The starting design is a 91-residue minibinder modelled against a ubiquitin-like domain-containing protein from a sea star (Asteroidea).

Target sequence: MSEQVPKQSTDVKDKSNDQILVKVRGQDNSIIQFKIKKGTPFRKLMCAYCEKQGVQLDIMRFRFDGVAIGHNDTPRSIDIEDDDTIEAYMPQTGGQWSRH

Starting binder sequence: SPTIFVIDLDDADEELEEIREDLKKIASDYEELKAAIKRMIEEIKKDKDGRYGTYRRTVRVGGKLYEITIIVMADDDGKPFVFLSVYELPN

This is the structural model for those sequences.
């Protein structure tokens, strides 16, 4: 481990420092904290959040810094850092019935 | 508020070691807490179908009571992963 081998550092770098804390703020201002790896697809976090809240995944939207988070995004791909907060919303809150 | 950890079921020992400092913040006897979590994971693995669902146990660690919750889900490749949370109960 302490030996330096400059050739083979490209594939194996997932040490414990690859974990970050991501906070998810719901519409009620509640916070749920997740510890995930930087390479973990957000789909896993989103599924966990929805399961805990008792809602379906496809009705929830997640945003970081105002930008929508896709299921295949990772903390690394969208540059989320440790202790950052993402927001969870249900995008439809008003009635959308036919006019009549 | 409790932190939820996302870990792979197949590498539980390594995954729990990676979050050891977080677990130590929850319970002073990390080794006993880790052992309790591993027992739950081994029981989940013995469920022949790797059933998805919520597993909840109350355990005593270092004289205090904790609730361990493990929710088992499959990723897109069909491999199981778990949500783990540990919460100290009032005594």
């Amino acid at each position: 481990m302490s030996e330096q081998v400059p050739k083979q550092s490209t594939d194996v770098k997932d040490k414990s420092n690859d974990q970050i804390l991501v906070k998810v703020r719901g519409q009620d201002n509640s916070i749920i904290q997740f510890k995930i790896k930087k390479g973990t697809p957000f789909r896993k976090l989103m599924c966990a959040y929805c399961e805990k809240q008792g809602v379906q995944l496809d009705i929830m939207r997640f945003r970081f810094d105002g930008v929508a988070i896709g299921h295949n995004d990772t903390p690394r791909s969208i540059d989320i850092e440790d202790d950052d907060t993402i927001e969870a919303y249900m995008p439809q809150t008003g009635g959308q019935w036919s006019r009549h | 508020s409790p932190t939820i950890f996302v870990i792979d079921l197949d590498d539980a020992d390594e995954e729990l070691e990676e979050i050891r400092e977080d677990l130590k913040k929850i319970a002073s006897d990390y080794e006993e807490l880790k052992a309790a979590i591993k027992r739950m994971i081994e029981e989940i693995k013995k469920d022949k179908d790797g059933r998805y669902g919520t597993y909840r146990r109350t355990v005593r660690v270092g004289g205090k009571l904790y609730e361990i919750t493990i929710i088992v889900m499959a990723d897109d490749d069909g491999k199981p992963f778990v949500f783990l949370s540990v919460y100290e109960l009032p005594n």

The binder lays its first strand alongside a target strand, with I4 and V6 making backbone hydrogen bonds to the target's Q33 and K35. On the binder's first helix, E15 and E18 form salt bridges with the target's K37, and D22 forms one with K35. The binder's I71, M73, F81 and F83 rest against a target helix, whose R43 and K44 pair with the binder's D76 and D8.

All structures and binding outcomes here come from computation, and none has been checked by experiment. Each variant is built on the best design so far, called the template, and compared with it.

The first variant combines F5M and F81W, which according to the prediction make the binder worse at holding the target. In the template, F5 on the first strand lies against the target's K35, and F81 on the fourth strand against its K44. Methionine gives up a flat ring and tryptophan brings a larger one, but the variant has no reliable pose, and neither change can be singled out.

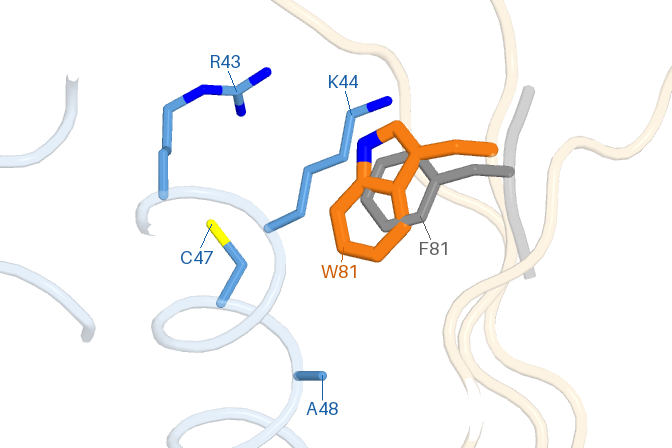
F81W near the target's R43, K44, C47 and A48, with the old side chain in gray, the new one in orange and target residues in blue. In every panel, a dashed line is a polar contact in that particular model; the description keeps to bonds found in a majority of the models.

If I19N goes ahead, the template is expected to remain the better binder. I19, in the binder's first helix, only grazes the target's Q19, and asparagine only grazes K35. The binder's P2 gains a backbone hydrogen bond to the target's Q33, but its E18 loses the salt bridge to K37. A polar side chain here may unsettle the way the helix sits.

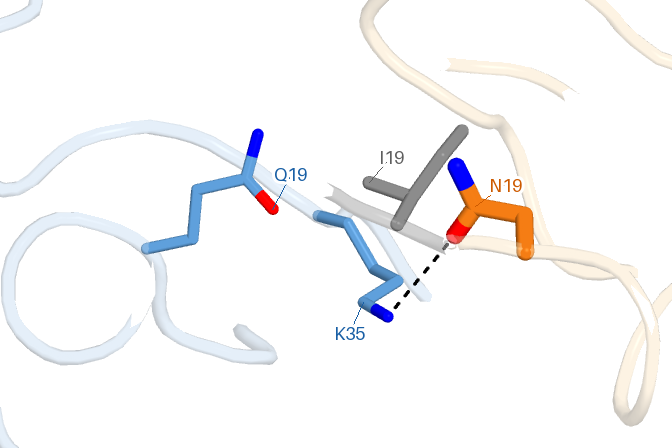
I19N with the target's Q19 and K35.

The D76E variant is judged equivalent to the template in predicted binding. From a binder loop, D76 leans on the target's R43 and forms a salt bridge with it. The longer glutamate keeps the charge but finds no lasting contact, which suggests that this bridge contributes little. The template keeps its aspartate.

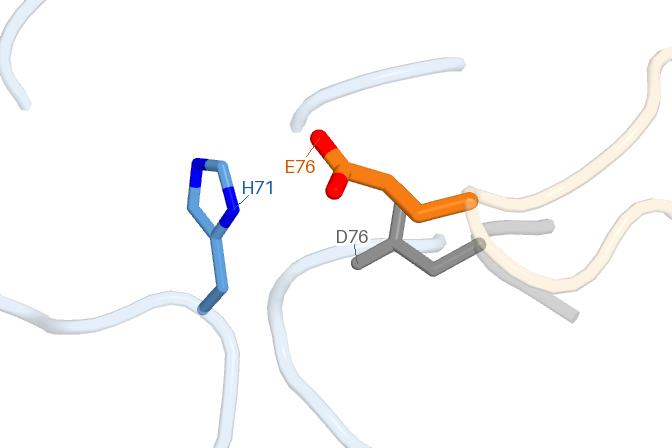
D76E with the target's H71, the old binder laid onto the new pose.

With D22F, the binder is a weaker predicted hit than the template. D22 reaches from the first helix to pair with the target's K35. Phenylalanine removes the negative charge and adds bulk, either of which could be the problem, and the model cannot place this variant with confidence.

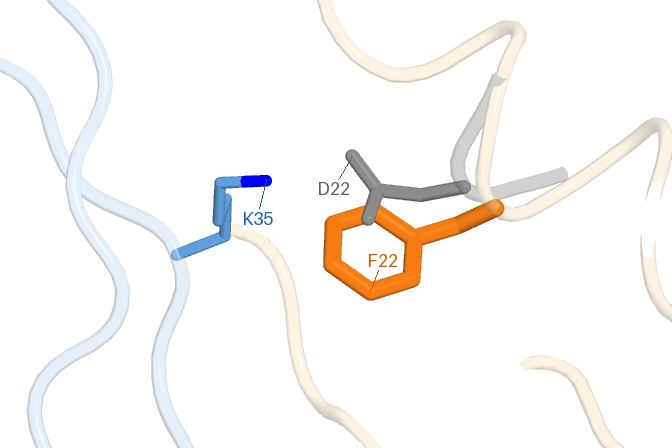
D22F with the target's K35, the variant laid onto the earlier design's pose.

V6I makes predicted binding stronger. On the binder's first strand, valine touches the target's I36 and makes a backbone hydrogen bond to K35. That bond is not seen in this variant, but isoleucine keeps I36 and also reaches K44 and L45. One extra carbon seems to fill the space between the target's strand and helix, while retaining the branched shape that suits a strand. This variant becomes the template.

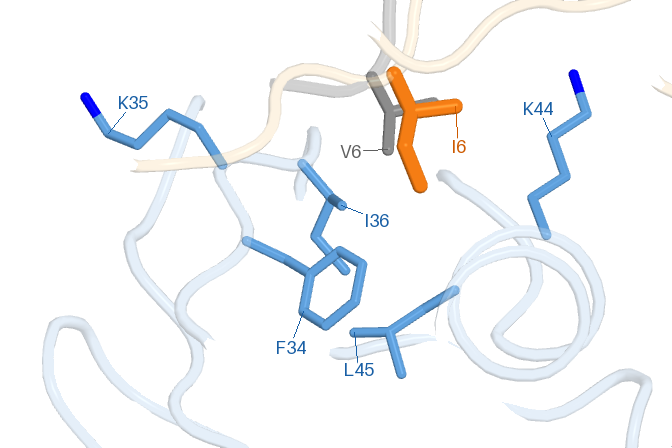
V6I among the target's F34, K35, I36, K44 and L45.

Set against the new template, D22T with D75S comes out far worse in computed binding. The binder's D22 pairs with the target's K35, whereas D75, on the third strand, only skims R43 and K44. Both acids become neutral, and no dependable pose emerges. The earlier result at position 22 makes D22T the likelier cause, though this pair cannot establish that.

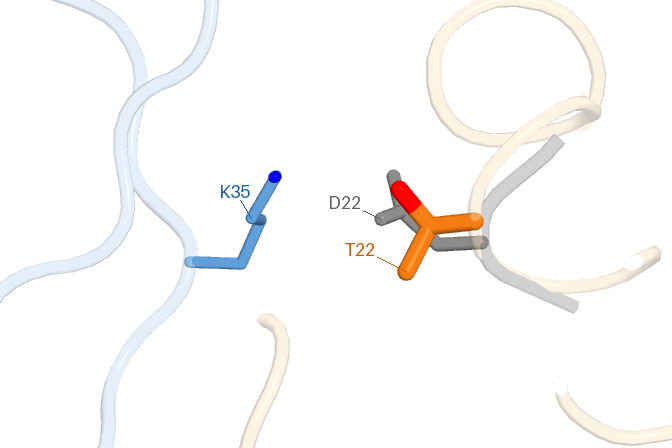
D22T beside the target's K35.

According to the prediction, E15L leaves the binder much worse at holding the target. E15 on the first helix forms a salt bridge with the target's K37, a residue that leucine hardly reaches. A hydrocarbon side chain offers nothing to the lysine's charged tip, which probably explains the loss.

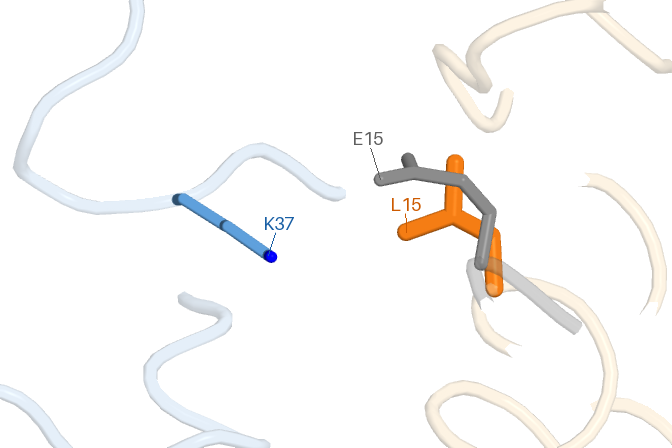
E15L beside the target's K37.

If D76K is made, the variant is expected to match the template as a binder. The loop lysine still rests against the target's R43, but the aspartate's salt bridge is gone. Since even a reversal of charge is tolerated, this pairing looks dispensable. With nothing gained, the change is not kept.

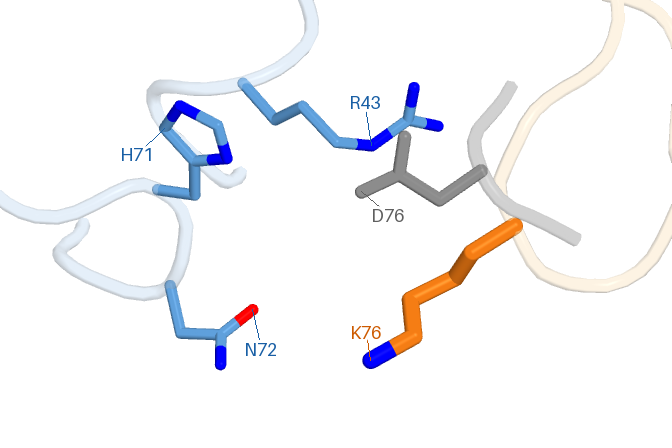
D76K with the target's R43, H71 and N72.

The variant carrying E15R and E18S is judged far worse than the template in predicted binding. Arginine touches the target's K37, but puts a positive charge beside it where there was a salt bridge. One helical turn along, the binder's E18 contacts and hydrogen-bonds to the target's N17 in this template, while serine bonds to Q19 instead. Repulsion at K37 is a plausible cause, although the two effects cannot be separated.

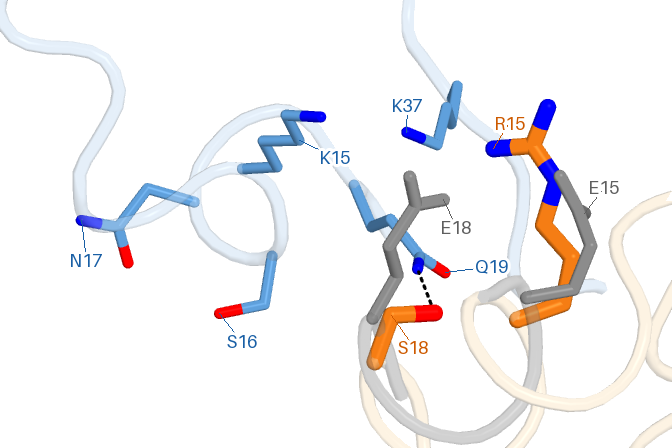
E15R and E18S with the target's K15, S16, N17, Q19 and K37.

The binder with D75Q is a comparable hit to the template in the model. Aspartate at this third-strand position only brushes the target's R43 and K44, and glutamine only brushes K44. Elsewhere, the binder's D8 gains a salt bridge to K44 while its M73 loses touch with C47. The charge at position 75 appears to matter little, and the template stands.

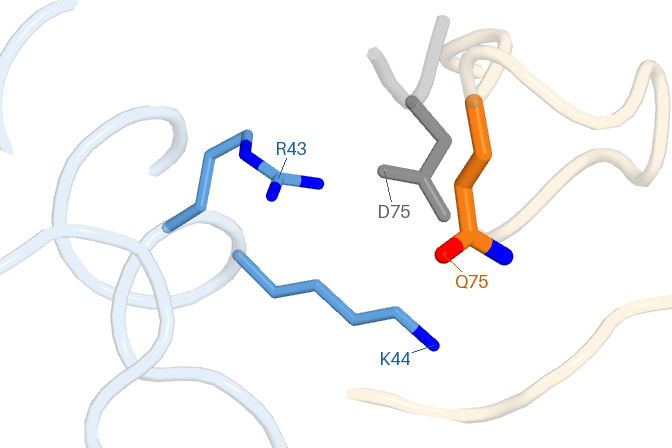
D75Q near the target's R43 and K44.

Together, S1F and E15L make predicted binding much weaker. At the binder's N-terminus, serine has only glancing contact with the target's I31 and Q33, and phenylalanine settles against I31. Leucine at position 15 again gives up the salt bridge to the target's K37. E15L alone already brings a large predicted loss, so whatever the new ring offers is not enough to make up for it.

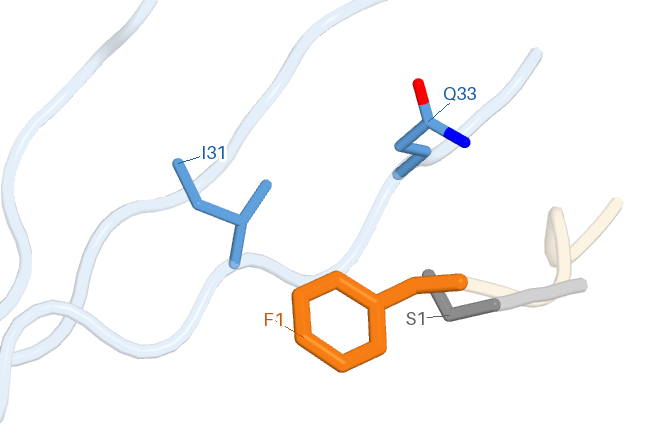
S1F with the target's I31 and Q33.

Compared with the template, S1M comes out worse in computed binding. Methionine lies against the target's Q33, which serine scarcely meets, and the binder's D8 gains a salt bridge to K44. However, the binder's I4 loses contact with the target's I32. A longer terminal side chain may disturb the neighbouring strand, though the contacts give no firm explanation.

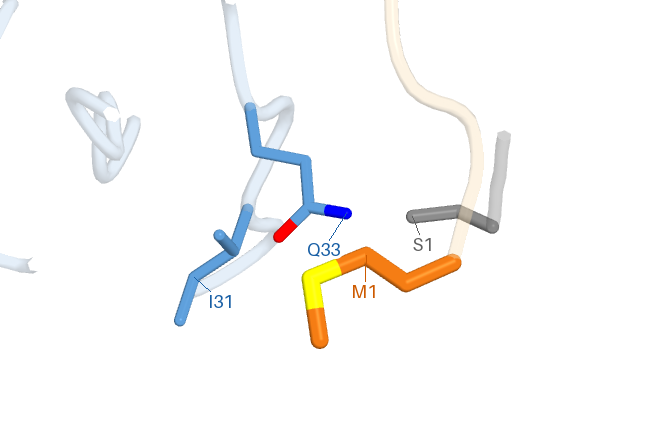
S1M with the target's I31 and Q33.

According to the prediction, P2T makes the binder no better or worse at holding the target. Proline, just before the first strand, is barely in reach of the target's Q33. Threonine makes a backbone hydrogen bond to it, and the binder's S1 adds a hydrogen bond too. Bonds at a chain end may gain little over those it could make with water. The change is set aside.

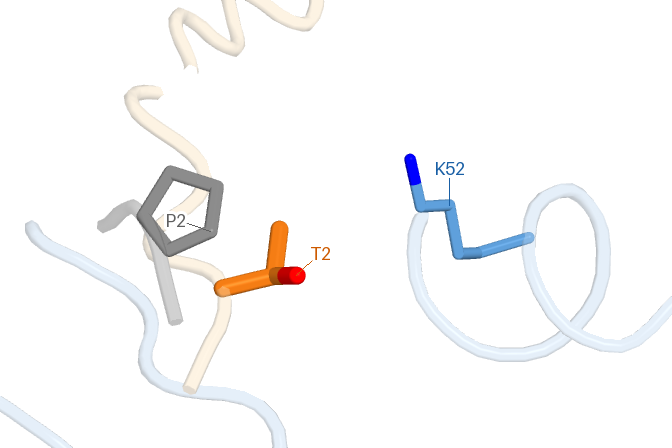
P2T with the target's K52.

If D22N goes ahead, the template is expected to be the better binder by a wide margin. Asparagine is almost the same size and shape as aspartate but carries no charge, and the salt bridge to the target's K35 dwindles to a faint touch. With phenylalanine and threonine also appearing in poorer variants, the negative charge is probably what this helix position needs.

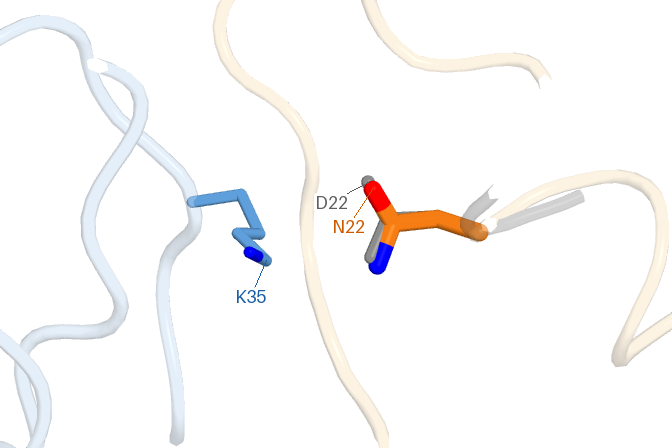
D22N beside the target's K35.

The F5N variant is judged far worse than the template in predicted binding. The ring of the binder's F5 lies along the target's K35, whose hydrocarbon stem can serve as a nonpolar surface. Small, polar asparagine would cover it poorly and is also less suited to a strand. The variant has no trustworthy pose, so both explanations remain inferences.

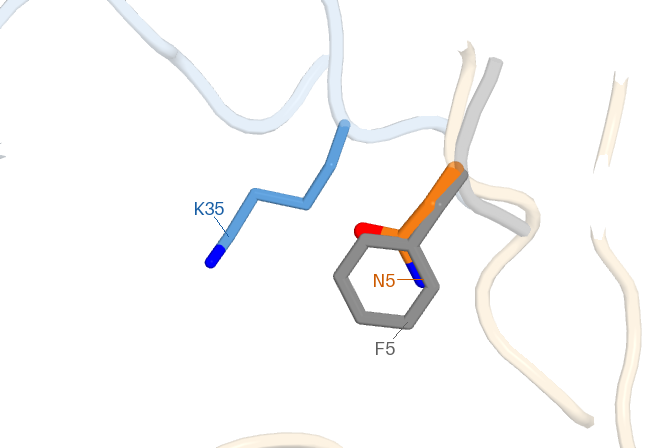
F5N beside the target's K35.

With T3Q and I4D, the binder is a much weaker predicted hit, and no clear pose is found. In the template's first strand, T3 touches and hydrogen-bonds to the target's Q33. I4 nestles against I32, F34 and K52 while its backbone bonds to Q33 and K35. Putting a charge into that largely nonpolar spot is likely to be costly, but a share for T3Q cannot be excluded.

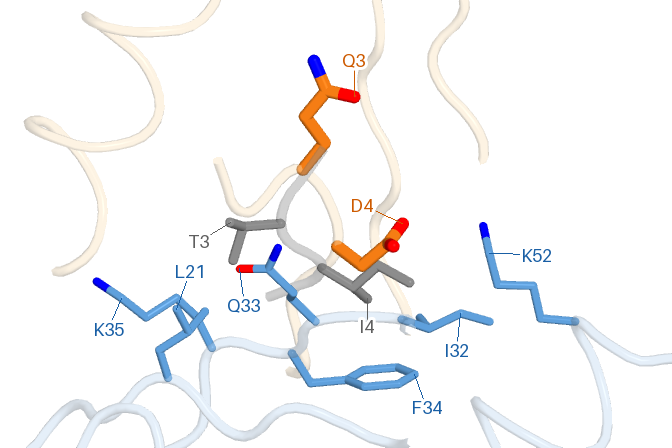
T3Q and I4D with the target's L21, I32, Q33, F34, K35 and K52.

T3L makes predicted binding stronger. Leucine gives up threonine's hydrogen bond to the target's Q33, but stays against that residue and extends to F34. The binder's S1 also settles onto the target's I31 and Q33, hydrogen-bonding to the latter through the backbone. Nonpolar coverage and a better-seated N-terminus seem to outweigh the lost bond. T3L joins V6I in the template.

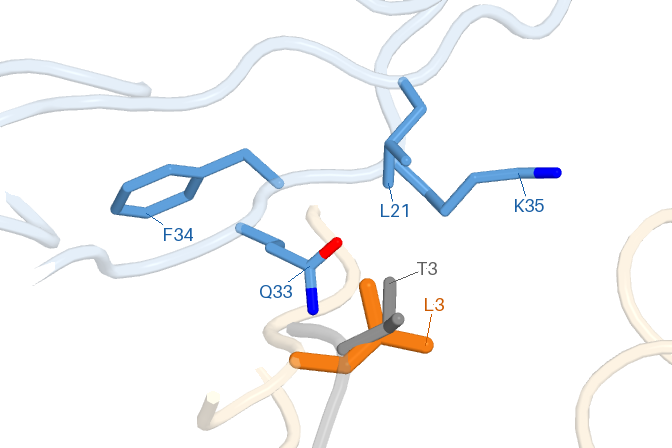
T3L with the target's L21, Q33, F34 and K35.

Against this template, I71F with F83I comes out far better in computed binding. On the binder's third strand, phenylalanine keeps isoleucine's contact with the target's E51. On the fourth, F83 spans the target's C47, A48 and E51, whereas isoleucine touches only A48. The binder's E18 gains a hydrogen bond to Q19, but L3 leaves F34, and E15 and D75 lose salt bridges to K37 and K44. These contacts do not explain so large a gain, although a smaller residue facing A48 may let the sheet fit the target's helix more comfortably. Both changes are carried forward.

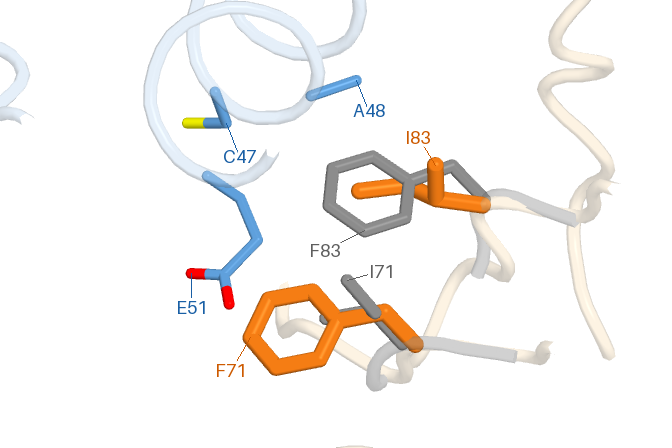
I71F and F83I with the target's C47, A48 and E51.

According to the prediction, F71V leaves the binder about as good at holding the target as the template. Valine still touches the target's E51, though the binder's A74 loses a backbone hydrogen bond to R43. The ring at position 71 therefore seems unnecessary, which hints that F83I matters more in the preceding pair, although it is never tested alone. The template keeps F71.

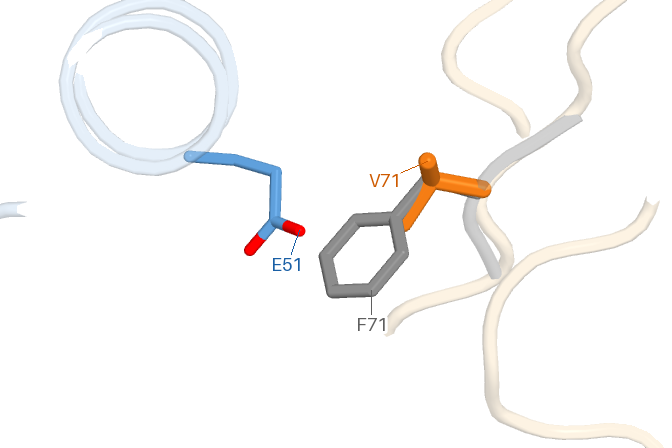
F71V beside the target's E51.

The best design overall carries T3L, V6I, I71F and F83I. It is predicted to bind far better than the starting design, and its interface is modelled with confidence.

Final binder sequence: SPLIFIIDLDDADEELEEIREDLKKIASDYEELKAAIKRMIEEIKKDKDGRYGTYRRTVRVGGKLYEITIFVMADDDGKPFVILSVYELPN

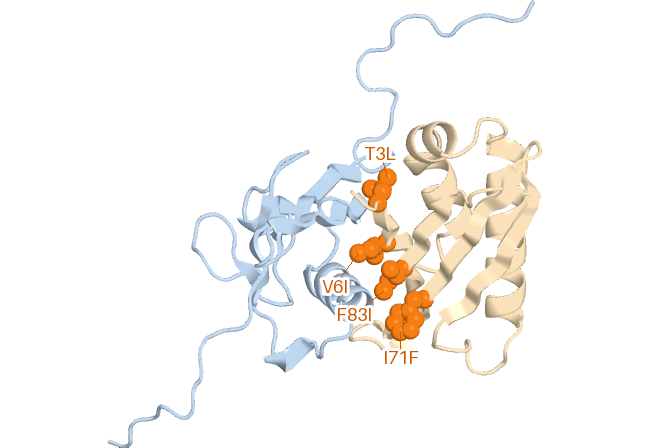
The whole final complex, with the target in pale blue, the binder in pale orange and the side chains that differ from the start as orange spheres.

For this target, the predictions favor a binder strand that pairs with the backbone of the target's Q33 and K35 and carries nonpolar side chains. In the final model, the binder's L3 lies on Q33, I4 on I32, F34 and K52, and F5 along K35. Its I6 contacts F34, I36, K44 and L45, and again makes the backbone bond to K35. Against the target's helix, the predictions favor a compact isoleucine at binder position 83, at least when paired with phenylalanine or valine at 71.

They also favor acids on the binder's helix, facing the target's lysines. Aspartate at position 22 pairs with K35, and glutamate at 15 sits by K37, although in the final model E15 only touches that lysine and E18 supplies the salt bridge. The acids at binder positions 75 and 76 appear much less important.

The changes to avoid, by these predictions, are removing the negative charge at binder position 15 or 22, placing asparagine at 5 or 19, lengthening position 1 to methionine and, probably, burying an acid at 4.